Q: The target is a VRR-NUC domain-containing protein, with this sequence: MLEKNIEAKVCGYARERGLLAYKFTSPAHAAVPDRLFILPGGRMFSGDILPGGRMFFCEFKRRGQKPTPAQEREHKRLRAYNVPVFVIDNVDDGLRMIDEMLASC

The starting minibinder has this sequence: MTKRQKHHKLLVRVYRMILKDMKEYIDNVKDPKKRKRKQKKAAKLFEKALDLLNKMDDPDISDDDFTETMIEAMGTFNAIAAIRPQ

Backbone model:
């Protein structure tokens, strides 16, 4: 329903697992996604070492809502610079995205 | 702090984290030839990342160039992270 509620839950989940979740505001590119996630790396209490430095954006939307054409253009630009962008319109998909990014690092 | 300063400070923080993580990883690569190759590849990418961070800090940089340089730095950080297999 409200994208900010989806964002808050996904960010909370990510932070619990060691990710940084930074609110991003582009000075020149209005359609850049507003949430940047960063895998910081380091040794966890469990002894596992998280890989550091991977950065990706997330565009949060209301359920079923798609990116605007301007957002799609910015997403393509980011991906061309080797920066992944995920579009998340529900909590479960957001949590799954975080789990997948942690597993692939 | 300005938005530019906040973004730059964030990326400098990430740079330092990646540098520490990569140094630790490379120091524990047992094969000396593989370790040297990984260090050489990492050094090249860290040099690029630092140049981009310095460009972001240029007082004459336009907003458009700042944003593009910042995104390129993020992509460079992702390339550095990919040196470490996981």
């Amino acid at each position: 329903m409200l994208e900010k509620n989806i964002e808050a839950k996904v960010c909370g989940y990510a932070r619990e697992r060691g990710l940084l979740a930074y609110k991003f505001t582009s000075p020149a590119h209005a359609a850049v996604p507003d949430r940047l996630f960063i895998l910081p790396g380091g040794r966890m209490f469990s002894g596992d070492i998280l890989p550091g430095g991977r950065m990706f954006f997330c565009e949060f939307k209301r359920r079923g809502q798609k990116p605007t054409p301007a957002q799609e253009r910015e997403h393509k630009r980011l991906r061309a610079y080797n920066v992944p962008v995920f579009v998340i319109d529900n909590v479960d998909d957001g949590l799954r995205m975080i789990d997948e990014m942690l597993a692939s690092c | 702090m300005t938005k530019r300063q906040k973004h730059h400070k964030l990326l400098v923080r990430v740079y330092r984290m990646i540098l520490k993580d990569m140094k630790e990883y490379i120091d524990n690569v047992k094969d000396p030839k593989k370790r040297k190759r990984k260090q050489k590849k990492a050094a090249k990418l860290f040099e690029k990342a630092l140049d981009l961070l310095n460009k972001m800090d240029d007082p004459d940089i336009s907003d458009d160039d700042f944003t593009e340089t910042m995104i390129e730095a993020m992509g460079t950080f992702n390339a550095i992270a990919a040196i470490r297999p996981q």

All structures and effects on binding here are computed estimates, and none has been tested by experiment.

With binder mutation Y25→F, would the design hold the target more firmly?

A: Yes, it is predicted to hold more firmly, and this becomes the baseline. In binder helix 1, Y25 has no stable target contact, while F25 just grazes target I49. Nearby, binder D21 and M22 now rest against target P51. Binder H7 also gains target Y22, while binder Q86 loses target C105. Removing the hydroxyl may help the helix settle beside a nonpolar stretch of target loop.

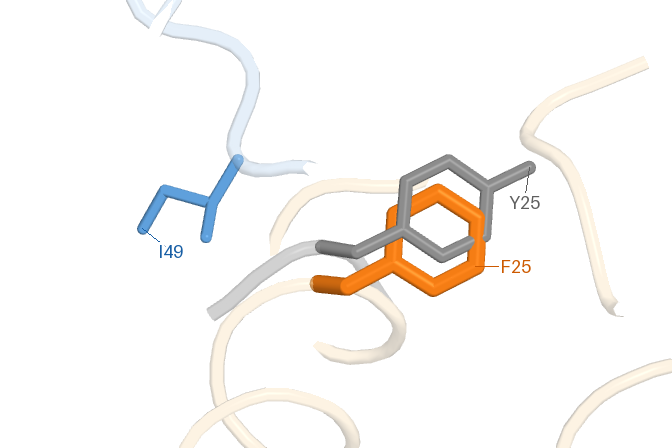
Binder Y25→F beside target I49, with the old side chain gray, the new one orange and the target's residues blue. Here and below, any dashes link polar atoms that lie close in one sampled model; the text counts only contacts that most of the models share.

Q: What consequence do Q39→L, T67→W and P85→A together have for binding?

A: Essentially none is predicted, so the baseline stays. In binder helix 3, T67 touches target H29, while W67 also reaches target F24 and V32 and hydrogen-bonds to target E74. Binder positions 39, in helix 2, and 85, in a loop, make no lasting target contact either way. Binder D21 and M22 lose target P51, which may offset the gains.

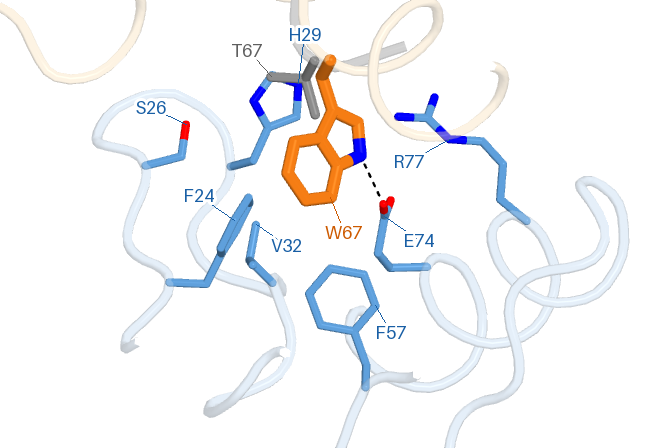
Binder T67→W among target F24, H29, V32 and E74.

Q: True or false: D21→N makes the design a weaker binder.

A: False, it is predicted to bind more strongly, and N21 joins the baseline. Both side chains lie against target P51 from binder helix 1, but asparagine adds a hydrogen bond to that proline's backbone. Its amide can donate to a carbonyl oxygen, as a charged aspartate cannot, which plausibly explains the gain.

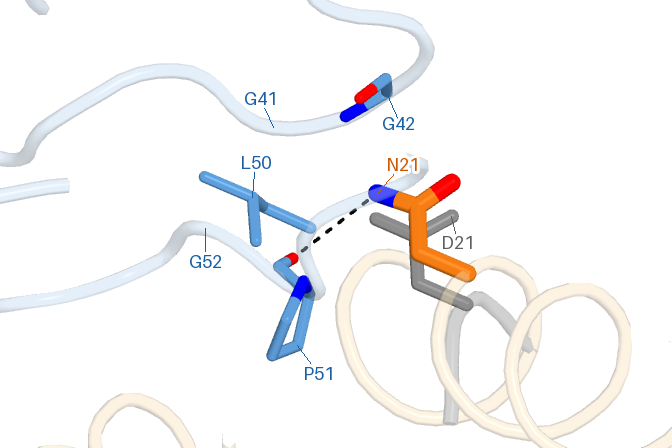
Binder D21→N near target L50, P51 and G52.

Q: Pick the word for binding after R84→Q: stronger or weaker?

A: Neither; predicted binding is about equal, and the baseline keeps R84. This helix 3 arginine hydrogen-bonds to the backbone of target S104, whereas glutamine finds no regular partner. That bond appears to contribute little.

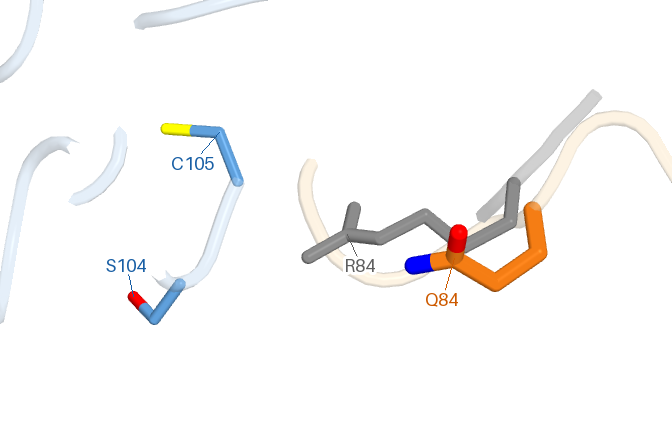
Binder R84→Q near target S104 and C105.

Q: After D64→N, does the binder attach better?

A: No, it is modelled to attach about as before, and the mutation is dropped. Either residue, in binder helix 3, only skims target A28 and H29, so the charge here seems unimportant.

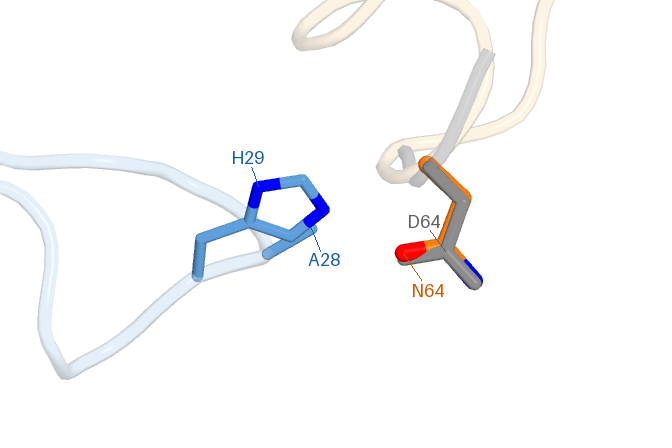
Binder D64→N beside target A28 and H29.

Q: With I18→V, E72→D and R84→V together, would the binder hold on more firmly?

A: Yes, a firmer hold is predicted, and all three enter the baseline. In binder helix 1, I18 sits against target G53, while the smaller V18 only brushes target P51, G52 and G53. In helix 3, D72 keeps the contact that E72 makes with target Y81. Binder V84 trades arginine's bond to target S104 for nonpolar packing against target P51. That could suit the proline ring, but this trial cannot assign credit to any one mutation.

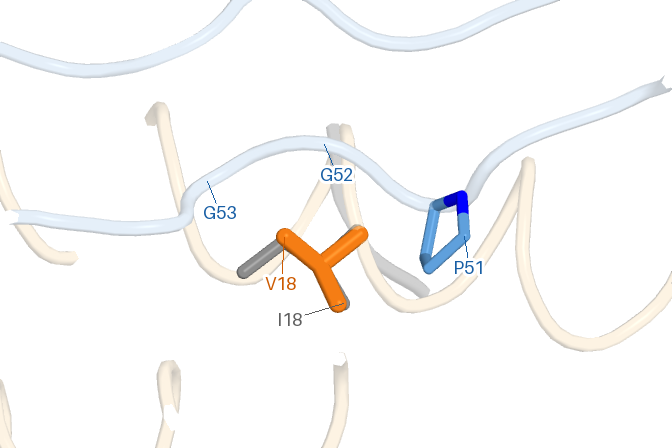
Binder I18→V near target P51, G52 and G53.

Q: What does D72→Q do to binding?

A: Computed binding is about unchanged, so D72 stays. Both binder residues lean on target Y81, suggesting that this contact does not need a negative charge.

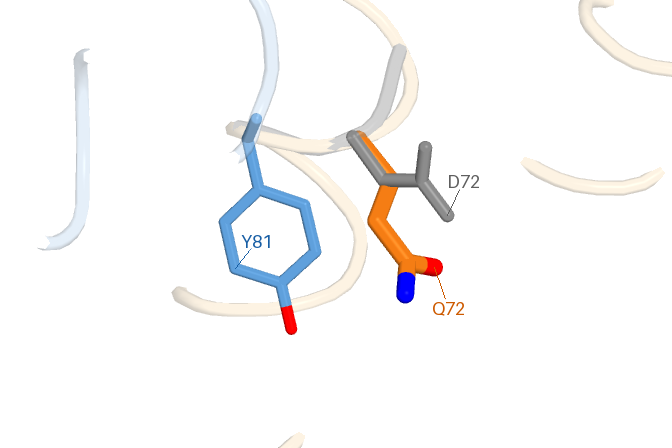
Binder D72→Q beside target Y81.

Q: True or false: N21→Y weakens binding.

A: False; predicted binding barely shifts, and N21 remains. Tyrosine gives up the hydrogen bond to the backbone of target P51 but keeps touching that residue and spreads over target G41, G42 and I49. Binder F25 also settles against target I49. The broader packing may make up for the missing bond.

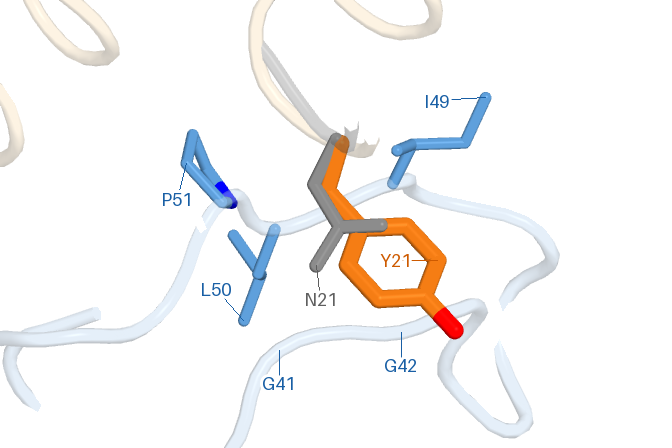
Binder N21→Y among target G41, G42, I49 and P51.

Q: Is the H7→Q variant's binding stronger or weaker?

A: Neither; it is computed to be about equal, and the baseline stands. H7, in binder helix 1, contacts target Y22 and F24 and hydrogen-bonds to target Y22 and the backbone of target T25. Glutamine keeps the Y22 packing and the backbone bond, while binder K3 gains a hydrogen bond to target T25. Histidine's other interactions seem dispensable or replaceable.

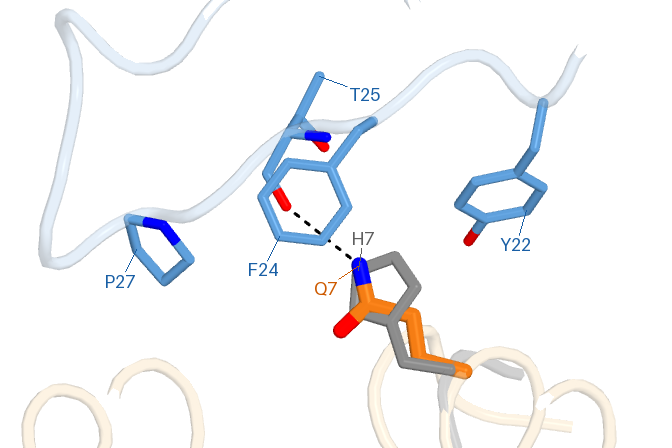
Binder H7→Q near target Y22, F24 and T25.

Q: Does the binder attach better after F66→V?

A: No, it is predicted to attach far less well, so F66 stays. From binder helix 3, its ring rests on target P27, while valine has no consistent target contact. The binder shifts position, and its H7 loses target F24 and the hydrogen bond to target Y22. The H7→Q variant also loses the contact between binder F66 and target P27 at no evident cost, so the ring's bulk may matter more for supporting the binder's shape and placement.

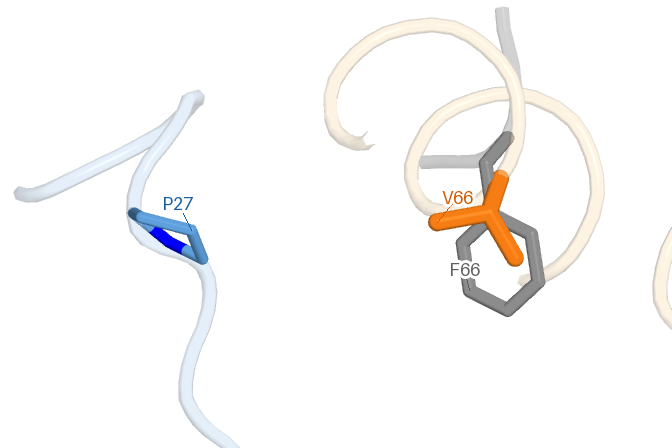
Binder F66→V beside target P27.

Q: Would N21→T give a firmer hold on the target?

A: No, the modelled hold is less firm, and the baseline keeps N21. Threonine still touches target P51, but its hydrogen bond goes to the backbone of target G52 instead. Binder E24 loses its salt bridge with target R43 and its packing against target I49. The short, branched side chain may fit this loop less well, offering neither asparagine's bond nor tyrosine's broad surface.

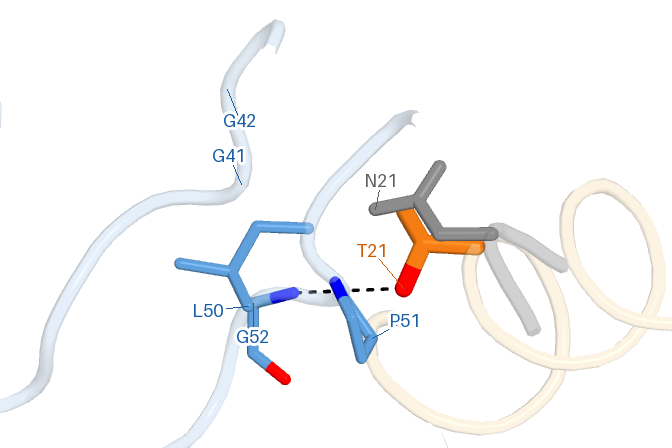
Binder N21→T near target P51 and G52.

Q: What consequence does T67→W have on its own?

A: Predicted binding stays about the same, so it is not adopted. Binder T67 now only grazes target S26, P27 and A28. Tryptophan reaches target F24, H29, V32, E74 and L78, with a hydrogen bond to that E74. Meanwhile, binder E24 loses its salt bridge and binder D63 loses target P27. A larger local footprint may be cancelled by losses elsewhere.

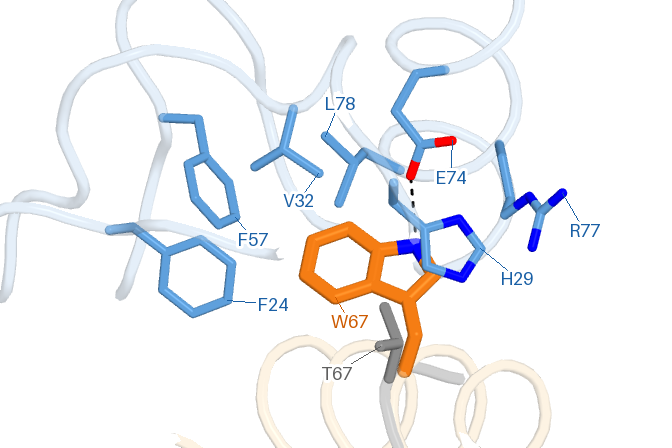
Binder T67→W among target F24, H29, V32, E74 and L78.

Q: True or false: H7→I makes a weaker binder.

A: False; computed binding hardly moves, and H7 is retained. Isoleucine lies against target F24 but lacks histidine's packing against target Y22 and its hydrogen bonds to target Y22 and T25. Nonpolar contact with the aromatic ring apparently serves about as well.

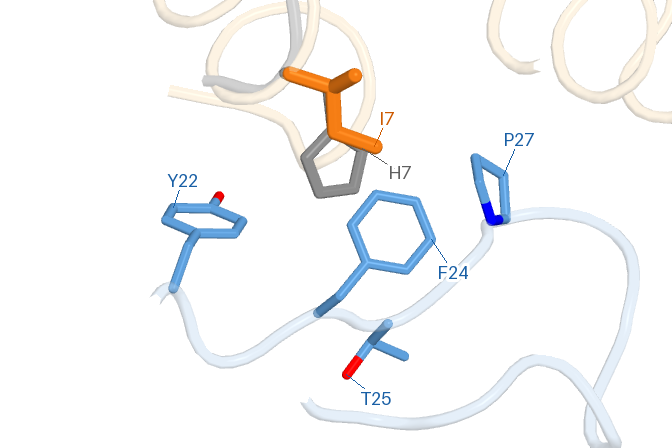
Binder H7→I near target Y22, F24 and T25.

Q: Which word fits binding with D64→V, E68→W and N78→T: stronger or weaker?

A: Weaker, by a large predicted margin, and none of these helix 3 mutations is kept. Binder position 64 stays at the fringe, near target A28. Binder W68 loses glutamate's hydrogen bond to target Y81, though it bonds to target H29 and contacts target R77, L78 and Y81. Binder N78 hydrogen-bonds to the backbones of target M55 and N82, which the shorter T78 merely brushes. Those lost bonds are a plausible cause, but the mutations' effects cannot be separated.

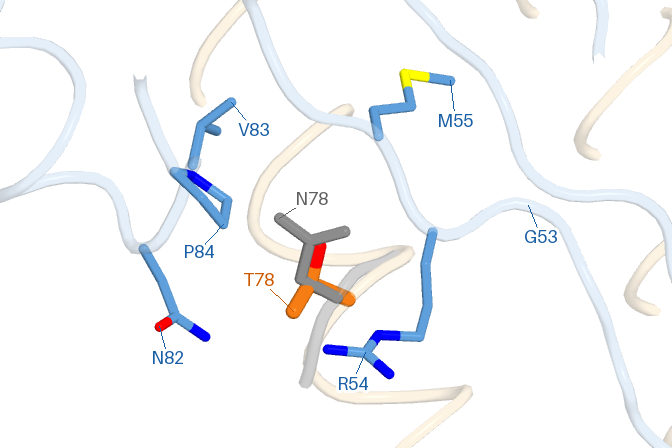
Binder N78→T near target R54, M55 and N82.

Q: After M70→R, D72→I and M74→W, does the binder attach better?

A: No, it is expected to attach far less well, and the baseline is unchanged. In the baseline's helix 3, M70 touches target F24, D72 touches target Y81, and M74 nestles among target F24, L36, M55 and F57. The variant cannot be placed reliably on the target, so its contacts are unknown. A charge and a bulky ring may suit this hydrophobic patch poorly, though no single mutation can be blamed.

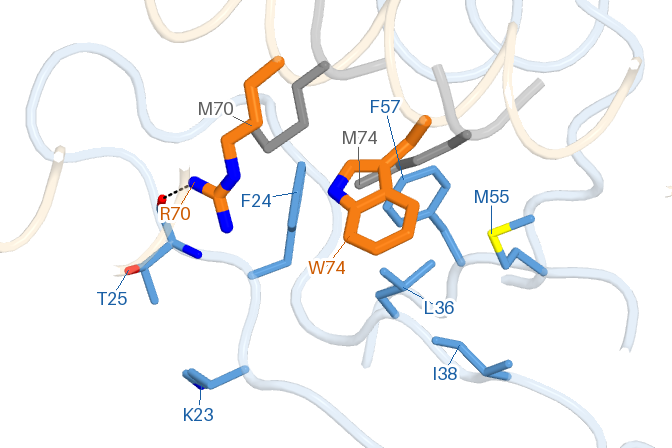
Binder M74→W and M70→R with target F24, L36, M55 and F57.

Q: Would the binder hold more firmly with H7→Y, N21→I and G75→S?

A: No, the predicted hold is much less firm, and all three are discarded. Binder Y7 keeps target F24 and T25 but loses target Y22. Binder I21 touches target G41 and P51, but its side chain cannot hydrogen-bond. In helix 3, the backbone bond from binder G75 to target N82 gives way to serine packing against target Y81 and bonding to its backbone. Lost bonds or crowding where glycine sat could contribute, but the cause is not isolated.

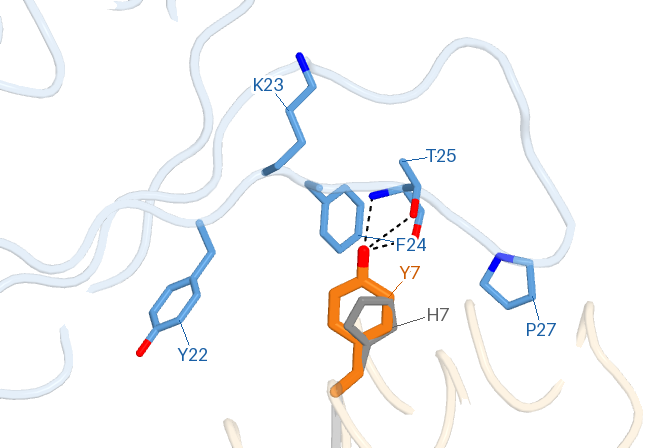
Binder H7→Y near target Y22, F24 and T25.

Q: What effect does D72→E have on binding?

A: Practically none is predicted, and D72 stays. Restoring the binder's original glutamate preserves the contact with target Y81. This suggests that the earlier gain from three mutations owes more to I18→V, R84→V or both.

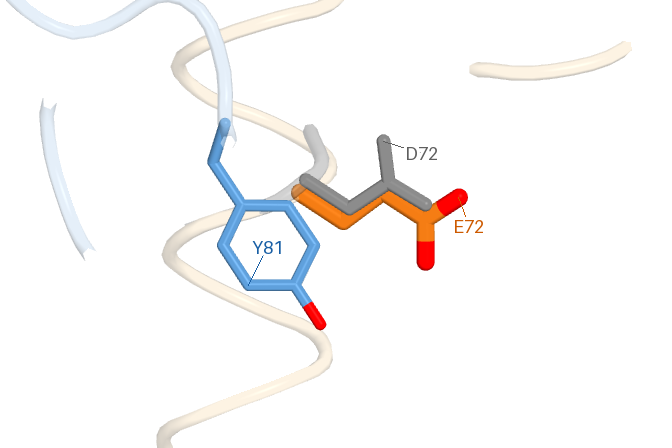
Binder D72→E beside target Y81.

Q: Which design comes out best overall?

A: The baseline carrying I18→V, D21→N, Y25→F, E72→D and R84→V, which is predicted to bind far better than the starting design. Its sequence is: MTKRQKHHKLLVRVYRMVLKNMKEFIDNVKDPKKRKRKQKKAAKLFEKALDLLNKMDDPDISDDDFTETMIDAMGTFNAIAAIVPQ

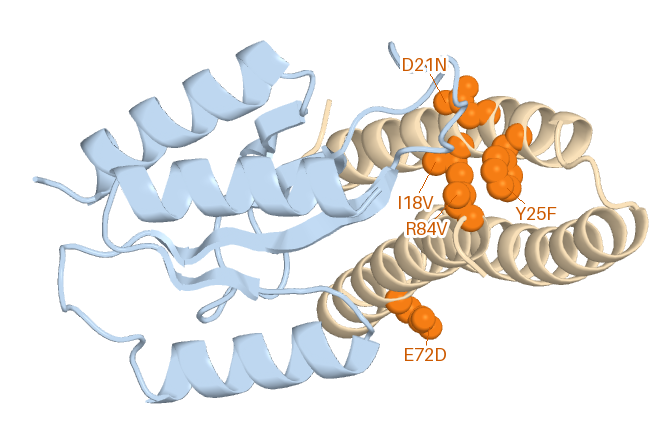
The whole final complex, with the target pale blue, the binder pale orange and the side chains that differ from the start as orange spheres.

Q: What does this target want from a binder?

A: The predictions favor nonpolar side chains on helices 1 and 3 covering the target's hydrophobic surface. Binder L10, L11, V14, M70, M74 and F77 meet target Y22, F24, L36, I38, M55 and F57, while binder I71 meets target L78 and Y81. Around them, the best design has hydrogen bonds from binder E68, G75 and N78, and a large aromatic ring at binder position 66.

Beside the target's P51 loop, the predictions favor binder F25 and either a hydrogen-bonding asparagine or a broadly packing tyrosine at binder position 21. The valines at 18 and 84 are supported only as part of a combination. Binder position 7 tolerates histidine, glutamine or isoleucine, position 72 tolerates aspartate, glutamate or glutamine, and tryptophan at 67 adds contact without predicted benefit.

The predictions argue against valine at binder position 66 and threonine or aspartate at 21. With less certainty, because these mutations come in groups, they also discourage charge or bulk at binder M70 and M74, a shorter side chain at N78, and adding a side chain at G75.